# Mutations in a nanobody designed against a CRM domain-containing protein

The starting design is a nanobody (VHH) modelled against a helix and neighbouring strands of a CRM domain-containing protein from Thermoprotei. Structures and outcomes alike come from computational prediction, not from measurement.

Target sequence: MSKKLKELKKYCQQRKPDVRIGKAGISEGILKEIDRRLEEQGIVKVKILKAAFNVEKKDRFQIAKEVAEKLGAVLVEVRGKTFTVYREKRARRKNLKPVRE

Starting binder sequence: EVQLVESGGGVVQPGGSLRLSCAASGFAVSENTMYWYRQAAGIERELIASISSLGRIYYVDSVKGRFTISRDNSENTMYLQMNSLRAEDTGLYYCTAQLIVGSTPDTAIYALYWGQGTLVTVSS

A model of the two together, with the target as the first chain:
Amino acid sequence: MSKKLKELKKYCQQRKPDVRIGKAGISEGILKEIDRRLEEQGIVKVKILKAAFNVEKKDRFQIAKEVAEKLGAVLVEVRGKTFTVYREKRARRKNLKPVRE
Amino acid sequence: EVQLVESGGGVVQPGGSLRLSCAASGFAVSENTMYWYRQAAGIERELIASISSLGRIYYVDSVKGRFTISRDNSENTMYLQMNSLRAEDTGLYYCTAQLIVGSTPDTAIYALYWGQGTLVTVSS
């Protein structure tokens, strides 16, 4: 796991979910919202509400994997009824950074 | 033991083709999300393609239409067919897999496992 990913994961774990999946389930709308946040901040914490489980008839692992797959994102963690996904920005080169201690 | 072994890299002229292979052991390619990353000199590694356990495929725009990711579950191998190669495709190509590295009743933690890379050089 890259150093950047490890630092982002720690930060994301300490805060409230960015997005909630509810009664519409894994909808095009929620996927667009998660996609937008991935482009803005690189890592997104998602809460799965009870209604989403009822609509999808899938467990938290299945839901998390499907969201990550549909967005070309890396699933980082499934914790309770939340999960965290990570994605580097599409079609962009990152700025080069010097090696520092 | 988890292993990912890339092969198929080499030197080709612009417009040429290469097929990369990623032989996996210690896990099933069919059950895990697999990725191709590449790294050009002086640049951070970039995700270029992925194939999920459900068969969903993703490409970055720079390779879409030219590269094709696939897998052969009976050989436990993932492939990257690279056509219409350009100089900017030069780099070290890594196969990766997303695997569970820890779990409790409440939590599952994932990590990417990386192969050693196979070098692709596109030059005249």

Numbering is sequential along each chain, not by an antibody scheme. The binder's CDR3 runs alongside a target strand, with Asp106, Ala108 and Tyr110 forming backbone hydrogen bonds to target Gly80, Val78 and Val76, respectively. Binder Tyr35 (CDR1) and Leu112 (CDR3) rest against target Val74. In CDR2, Ser52 and Arg56 meet the target helix around Glu69.

## 1. Asp106Glu

From what the model says, Asp106Glu likely diminishes binding greatly. Binder Asp106 hydrogen-bonds to target Arg60 and Gly80. Glutamate keeps the charge and adds one methylene, but the variant cannot be placed reliably on the target, so contacts cannot explain the loss. The starting design remains the baseline.

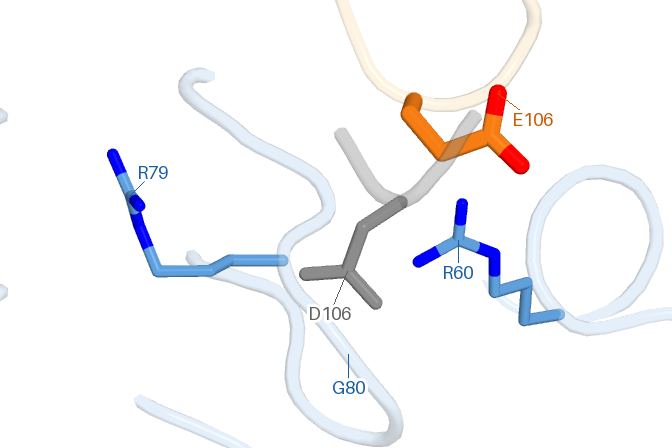
Asp106Glu beside target Arg60, Arg79 and Gly80, with the old side chain gray, the new one orange and target residues blue. Only one of the repeated predictions is pictured each time, with dashes for its possible hydrogen bonds; some don't hold up in repeat predictions, and the text doesn't count them.

## 2. Ser52Tyr

The Ser52Tyr variant has about the same predicted affinity as the baseline. Serine touches target Glu69, while tyrosine also reaches Ala68 and Gly72 and hydrogen-bonds to the Ala73 backbone. The binder shifts on the target, which may offset the added contacts. Ser52 stays.

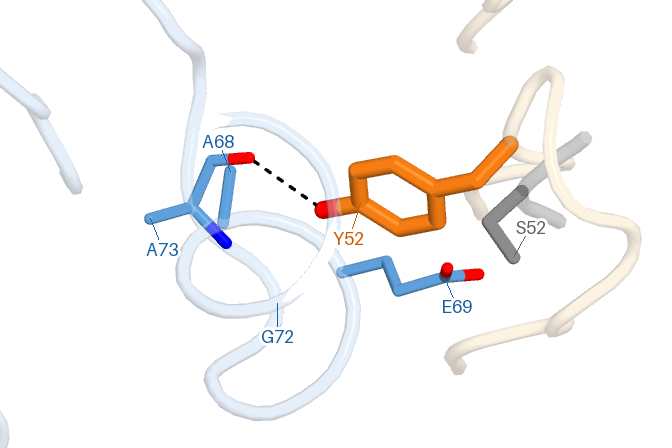
Ser52Tyr with target Ala68, Glu69, Gly72 and Ala73.

## 3. Thr107Val and Ala108Arg

If Thr107Val and Ala108Arg were made together, binding would probably improve. Both CDR3 positions keep their target partners: Glu77 and Arg79 for residue 107, and Phe61 and the Val78 backbone for residue 108. Elsewhere, binder Asp106 gains a salt bridge to target Arg60, and binder Arg45 meets target Met1. Arginine's long chain may cover Phe61 better than a methyl group does, but this step cannot separate the mutations. Both enter the baseline.

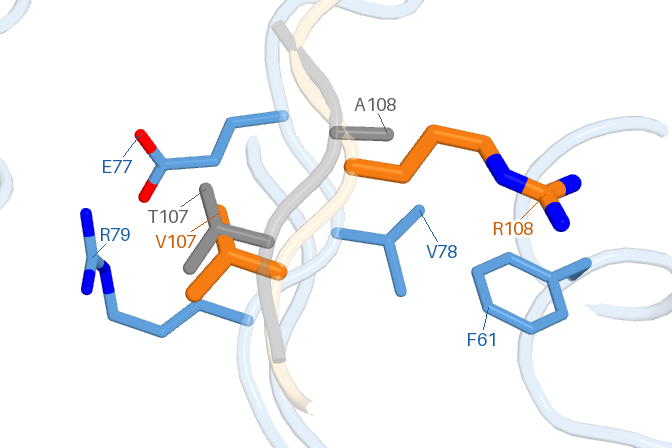
Thr107Val and Ala108Arg with target Phe61, Glu77, Val78 and Arg79.

## 4. Tyr35Val and Arg108Ile

Predicted binding after Tyr35Val and Arg108Ile is far worse than that of the baseline. Beforehand, binder Tyr35 only grazes target Ala73, and Arg108 lies against target Phe61. With the two β-branched replacements, the model finds no dependable arrangement of the complex, leaving the cause unresolved. Neither is kept.

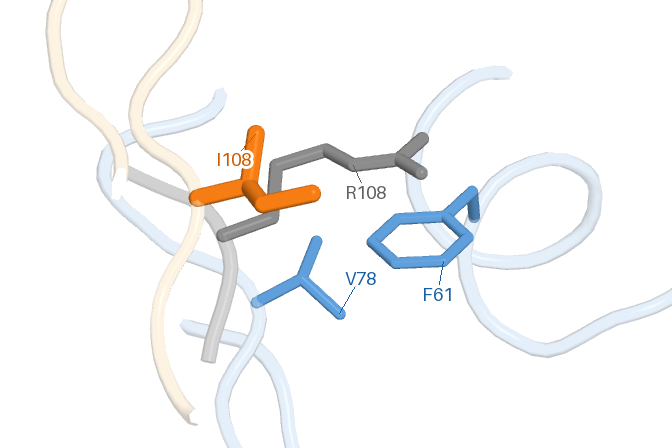
Arg108Ile with target Phe61 and Val78.

## 5. Ser52Gly

According to the model, Ser52Gly likely enhances binding. Glycine nearly gives up serine's contact with target Glu69, but its neighbours gain: the backbones of binder Ser53 and Leu54 hydrogen-bond to Glu69, and Leu54 reaches target Lys65. Glycine's small size and flexibility may let CDR2 settle against the helix. The mutation is carried forward.

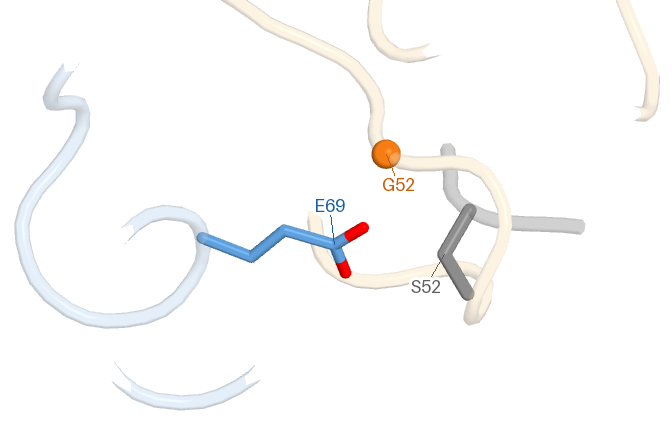
Ser52Gly with target Glu69.

## 6. Val107Thr

The Val107Thr variant shows predicted affinity level with the baseline. Valine here contacts target Arg79, and the similarly shaped threonine contacts Glu77 as well. Since this reversion costs little, the gain in step 3 plausibly owes more to Arg108. Val107 stays.

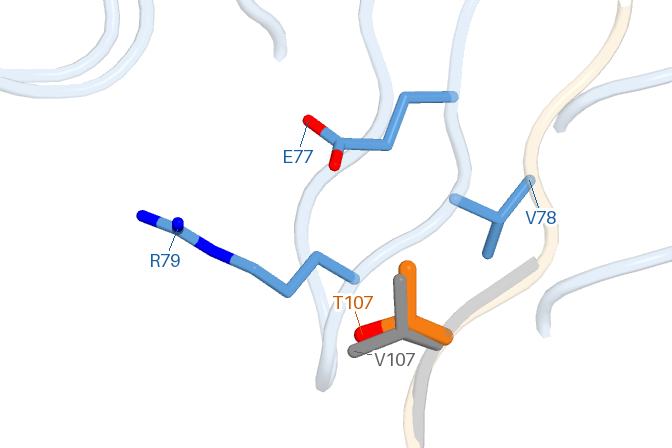
Val107Thr with target Glu77, Val78 and Arg79.

## 7. Leu112His

If Leu112His were made, binding would probably be essentially unchanged. Either side chain rests on target Val74, suggesting that this contact tolerates a more polar ring. Binder Gln98 gains contact with Val74, while binder Arg45 leaves target Met1. The baseline keeps Leu112.

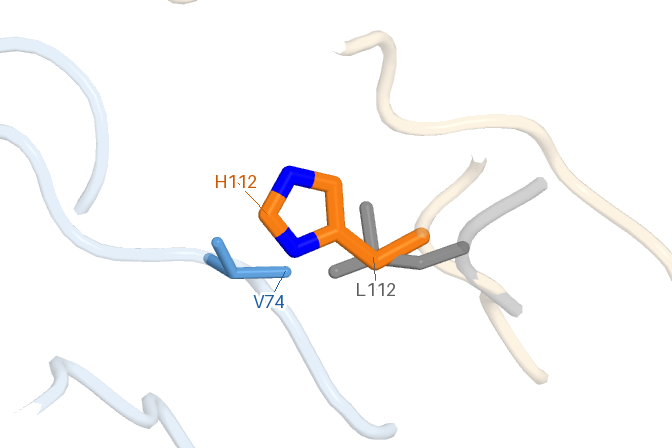
Leu112His with target Val74.

## 8. Asp106Tyr

Modelled binding after Asp106Tyr is on par with that of the baseline. Tyrosine gives up the salt bridge to target Arg60 and the side-chain hydrogen bond to Gly80, but lies against Arg79 and Gly80 and preserves the bonds made by its own backbone. Binder Arg45 and Tyr58 lose target Met1 and Arg90, respectively. The ring's packing may compensate for these losses. Asp106 is retained.

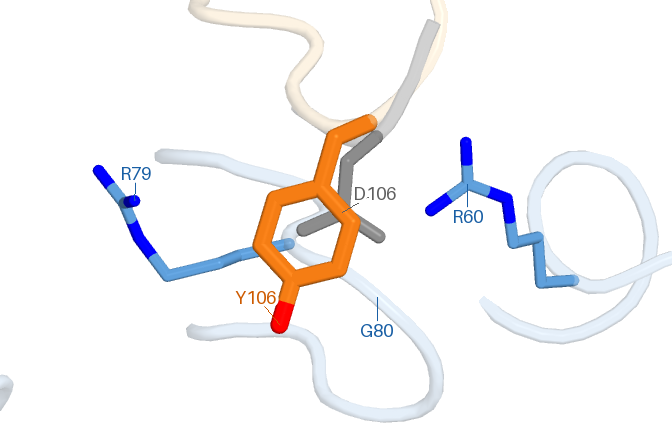
Asp106Tyr with target Arg60, Arg79 and Gly80.

## 9. Tyr35Ala and Ser50Tyr

The model indicates that Tyr35Ala with Ser50Tyr likely diminishes binding. In this baseline, Tyr35 hydrogen-bonds to the target Ala73 backbone and leans on Val74, whereas alanine makes no lasting contact. In CDR2, Ser50 only brushes target Gly72, but Tyr50 contacts Glu69 and Gly72 and takes over the Ala73 bond. The binder also shifts, so the relocated ring may be an imperfect substitute, although neither mutation is isolated. Both are dropped.

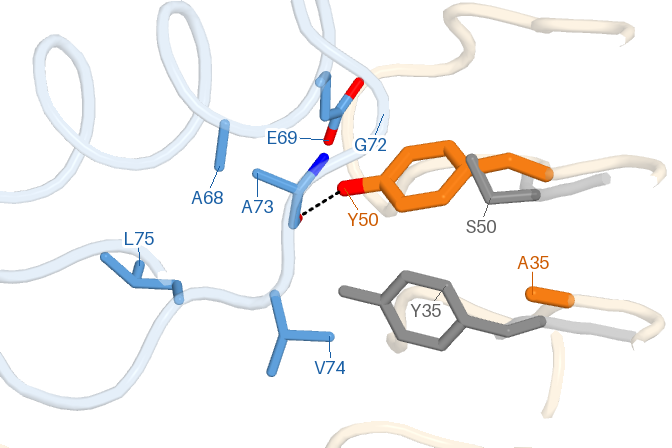
Tyr35Ala and Ser50Tyr with target Glu69, Gly72, Ala73 and Val74.

## 10. Arg56Tyr

The Arg56Tyr variant gives a gain in predicted affinity. Binder Arg56 forms a salt bridge with target Glu69 but also sits near the positive Lys70. Tyrosine keeps contact with both and extends to target Glu66, while binder Arg45 loses target Met1. Relief of charge repulsion and broader coverage of the helix plausibly outweigh the lost salt bridge. Tyr56 joins the baseline.

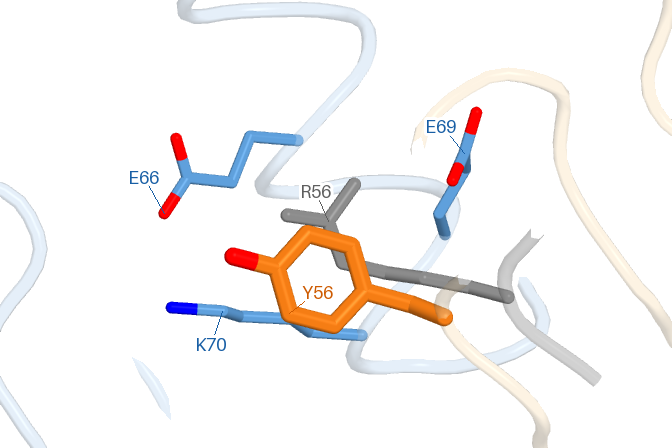
Arg56Tyr with target Glu66, Glu69 and Lys70.

## 11. Val107Thr

If Val107Thr were made in this new baseline, binding would probably stay about the same. Threonine again adds target Glu77 to the Arg79 contact. Binder Asp106 loses its salt bridge to target Arg60 and binder Tyr110 loses contact with Glu77, apparently at little net cost. Val107 remains.

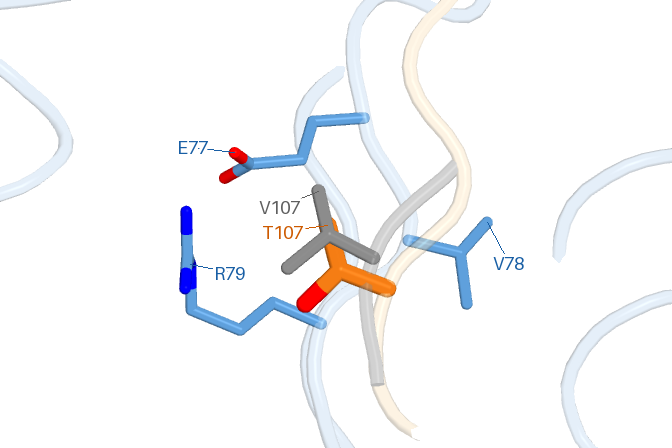
Val107Thr with target Glu77, Val78 and Arg79.

## 12. Ser53Gly

Computed binding after Ser53Gly is comparable to that of the baseline. The serine hydroxyl's hydrogen bonds to target Lys65 and Glu69 disappear, as does the bond from binder Tyr58 to target Arg90. The backbone bond to Glu69 persists, and the backbone of binder Glu31 picks up Lys65, which may compensate. Ser53 is kept.

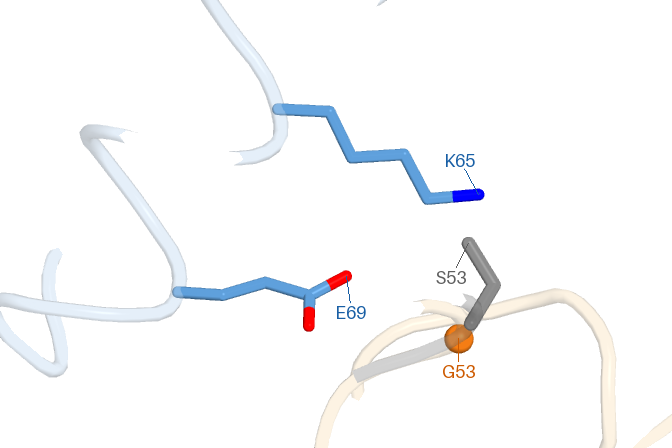
Ser53Gly with target Lys65 and Glu69.

## 13. Leu54Ser and Arg108Ala

From what the model says, Leu54Ser with Arg108Ala likely weakens binding. Leu54 spans target Lys65, Glu66 and Glu69, and serine trades that packing for a side-chain hydrogen bond to Glu69. Ala108 still pairs with the target Val78 backbone but loses Phe61. Binder Thr33 gains a bond to Glu69, while Ser53 and Tyr110 lose target Lys65 and Glu77, respectively. Reduced packing at either mutated site could explain the decline. Neither mutation is adopted.

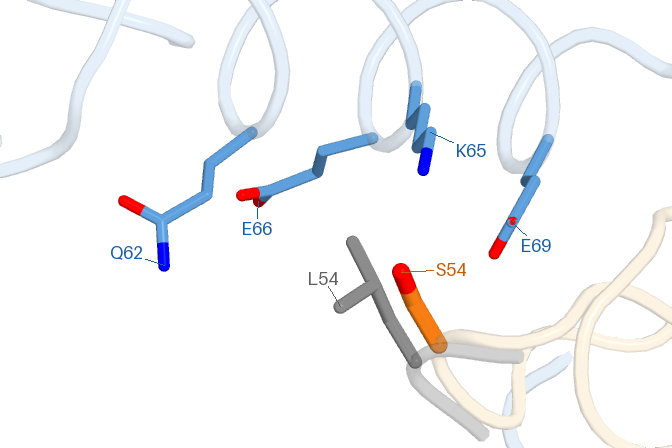
Leu54Ser with target Gln62, Lys65, Glu66 and Glu69.

## 14. Asp106Glu

On the current baseline, the Asp106Glu variant leaves predicted affinity about level. Glutamate retains the backbone-mediated bonds to target Arg60 and Gly80 but loses aspartate's salt bridge and side-chain hydrogen bond. The contrast with step 1 suggests that the mutations adopted since then make the interface more tolerant here. Asp106 stays.

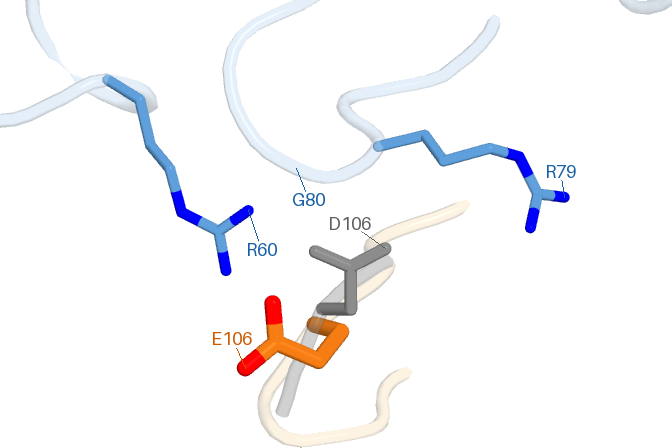
Asp106Glu with target Arg60, Arg79 and Gly80.

## 15. Tyr56His and Arg108Trp

If Tyr56His and Arg108Trp were made together, binding would probably be compromised. The smaller histidine touches target Glu69 and Lys70 but no longer Glu66. Tryptophan preserves the contacts with target Phe61 and Val78. Binder Ser53 and Tyr110 again lose target Lys65 and Glu77. Reduced helix coverage, the bulk of tryptophan or both could be responsible. The baseline is unchanged.

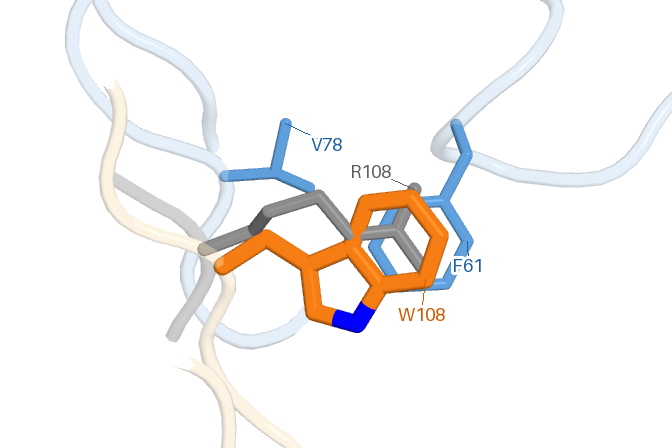
Arg108Trp with target Phe61 and Val78.

## 16. Tyr35Met

Expected binding after Tyr35Met is on par with that of the baseline. Methionine loses tyrosine's hydrogen bond and contact with target Ala73 but still covers Val74. Hydrophobic reach therefore seems to matter more here than the hydroxyl. Tyr35 is retained.

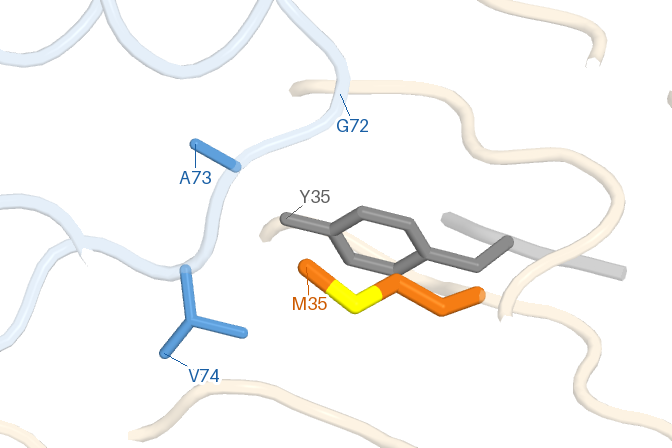
Tyr35Met with target Gly72, Ala73 and Val74.

## The final design and what the target favors

The best design in the series carries Ser52Gly, Arg56Tyr, Thr107Val and Ala108Arg. Its predicted binding is far better than that of the starting design, and its interface is modelled with confidence.

Final binder sequence: EVQLVESGGGVVQPGGSLRLSCAASGFAVSENTMYWYRQAAGIERELIASIGSLGYIYYVDSVKGRFTISRDNSENTMYLQMNSLRAEDTGLYYCTAQLIVGSTPDVRIYALYWGQGTLVTVSS

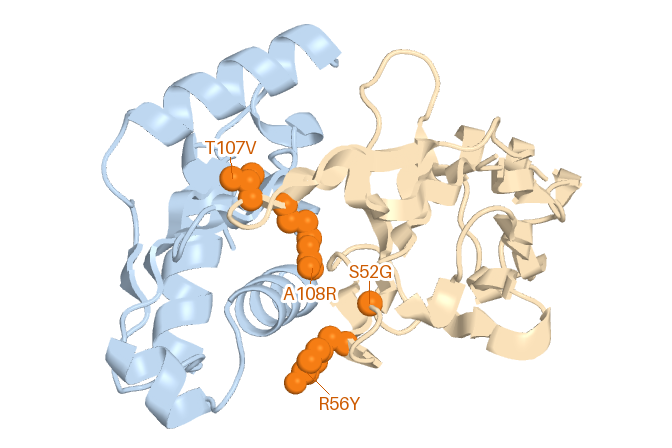
The whole final complex, with the target pale blue, the binder pale orange and side chains that differ from the start as orange spheres.

The predictions favor a CDR3 whose positions 106, 108 and 110 pair with the target backbone at Gly80, Val78 and Val76. Arginine is preferred at 108, against target Phe61, although alternatives appear only in paired mutations. Position 107 accepts valine or threonine. Aspartate is the safest choice at 106, with glutamate and tyrosine tolerated in later baselines.

Along the target helix, the predictions favor glycine at binder position 52, CDR2 backbone bonds to target Glu69, and a broad, neutral tyrosine at 56. Leucine probably helps at 54, while the hydroxyl at 53 appears dispensable. Target Val74 is suited by tyrosine or methionine at binder position 35 and by leucine or histidine at 112.

The predictions argue against a positive side chain beside target Lys70 and, less certainly because the mutations are paired, against shrinking binder residues 35, 54, 56 or 108.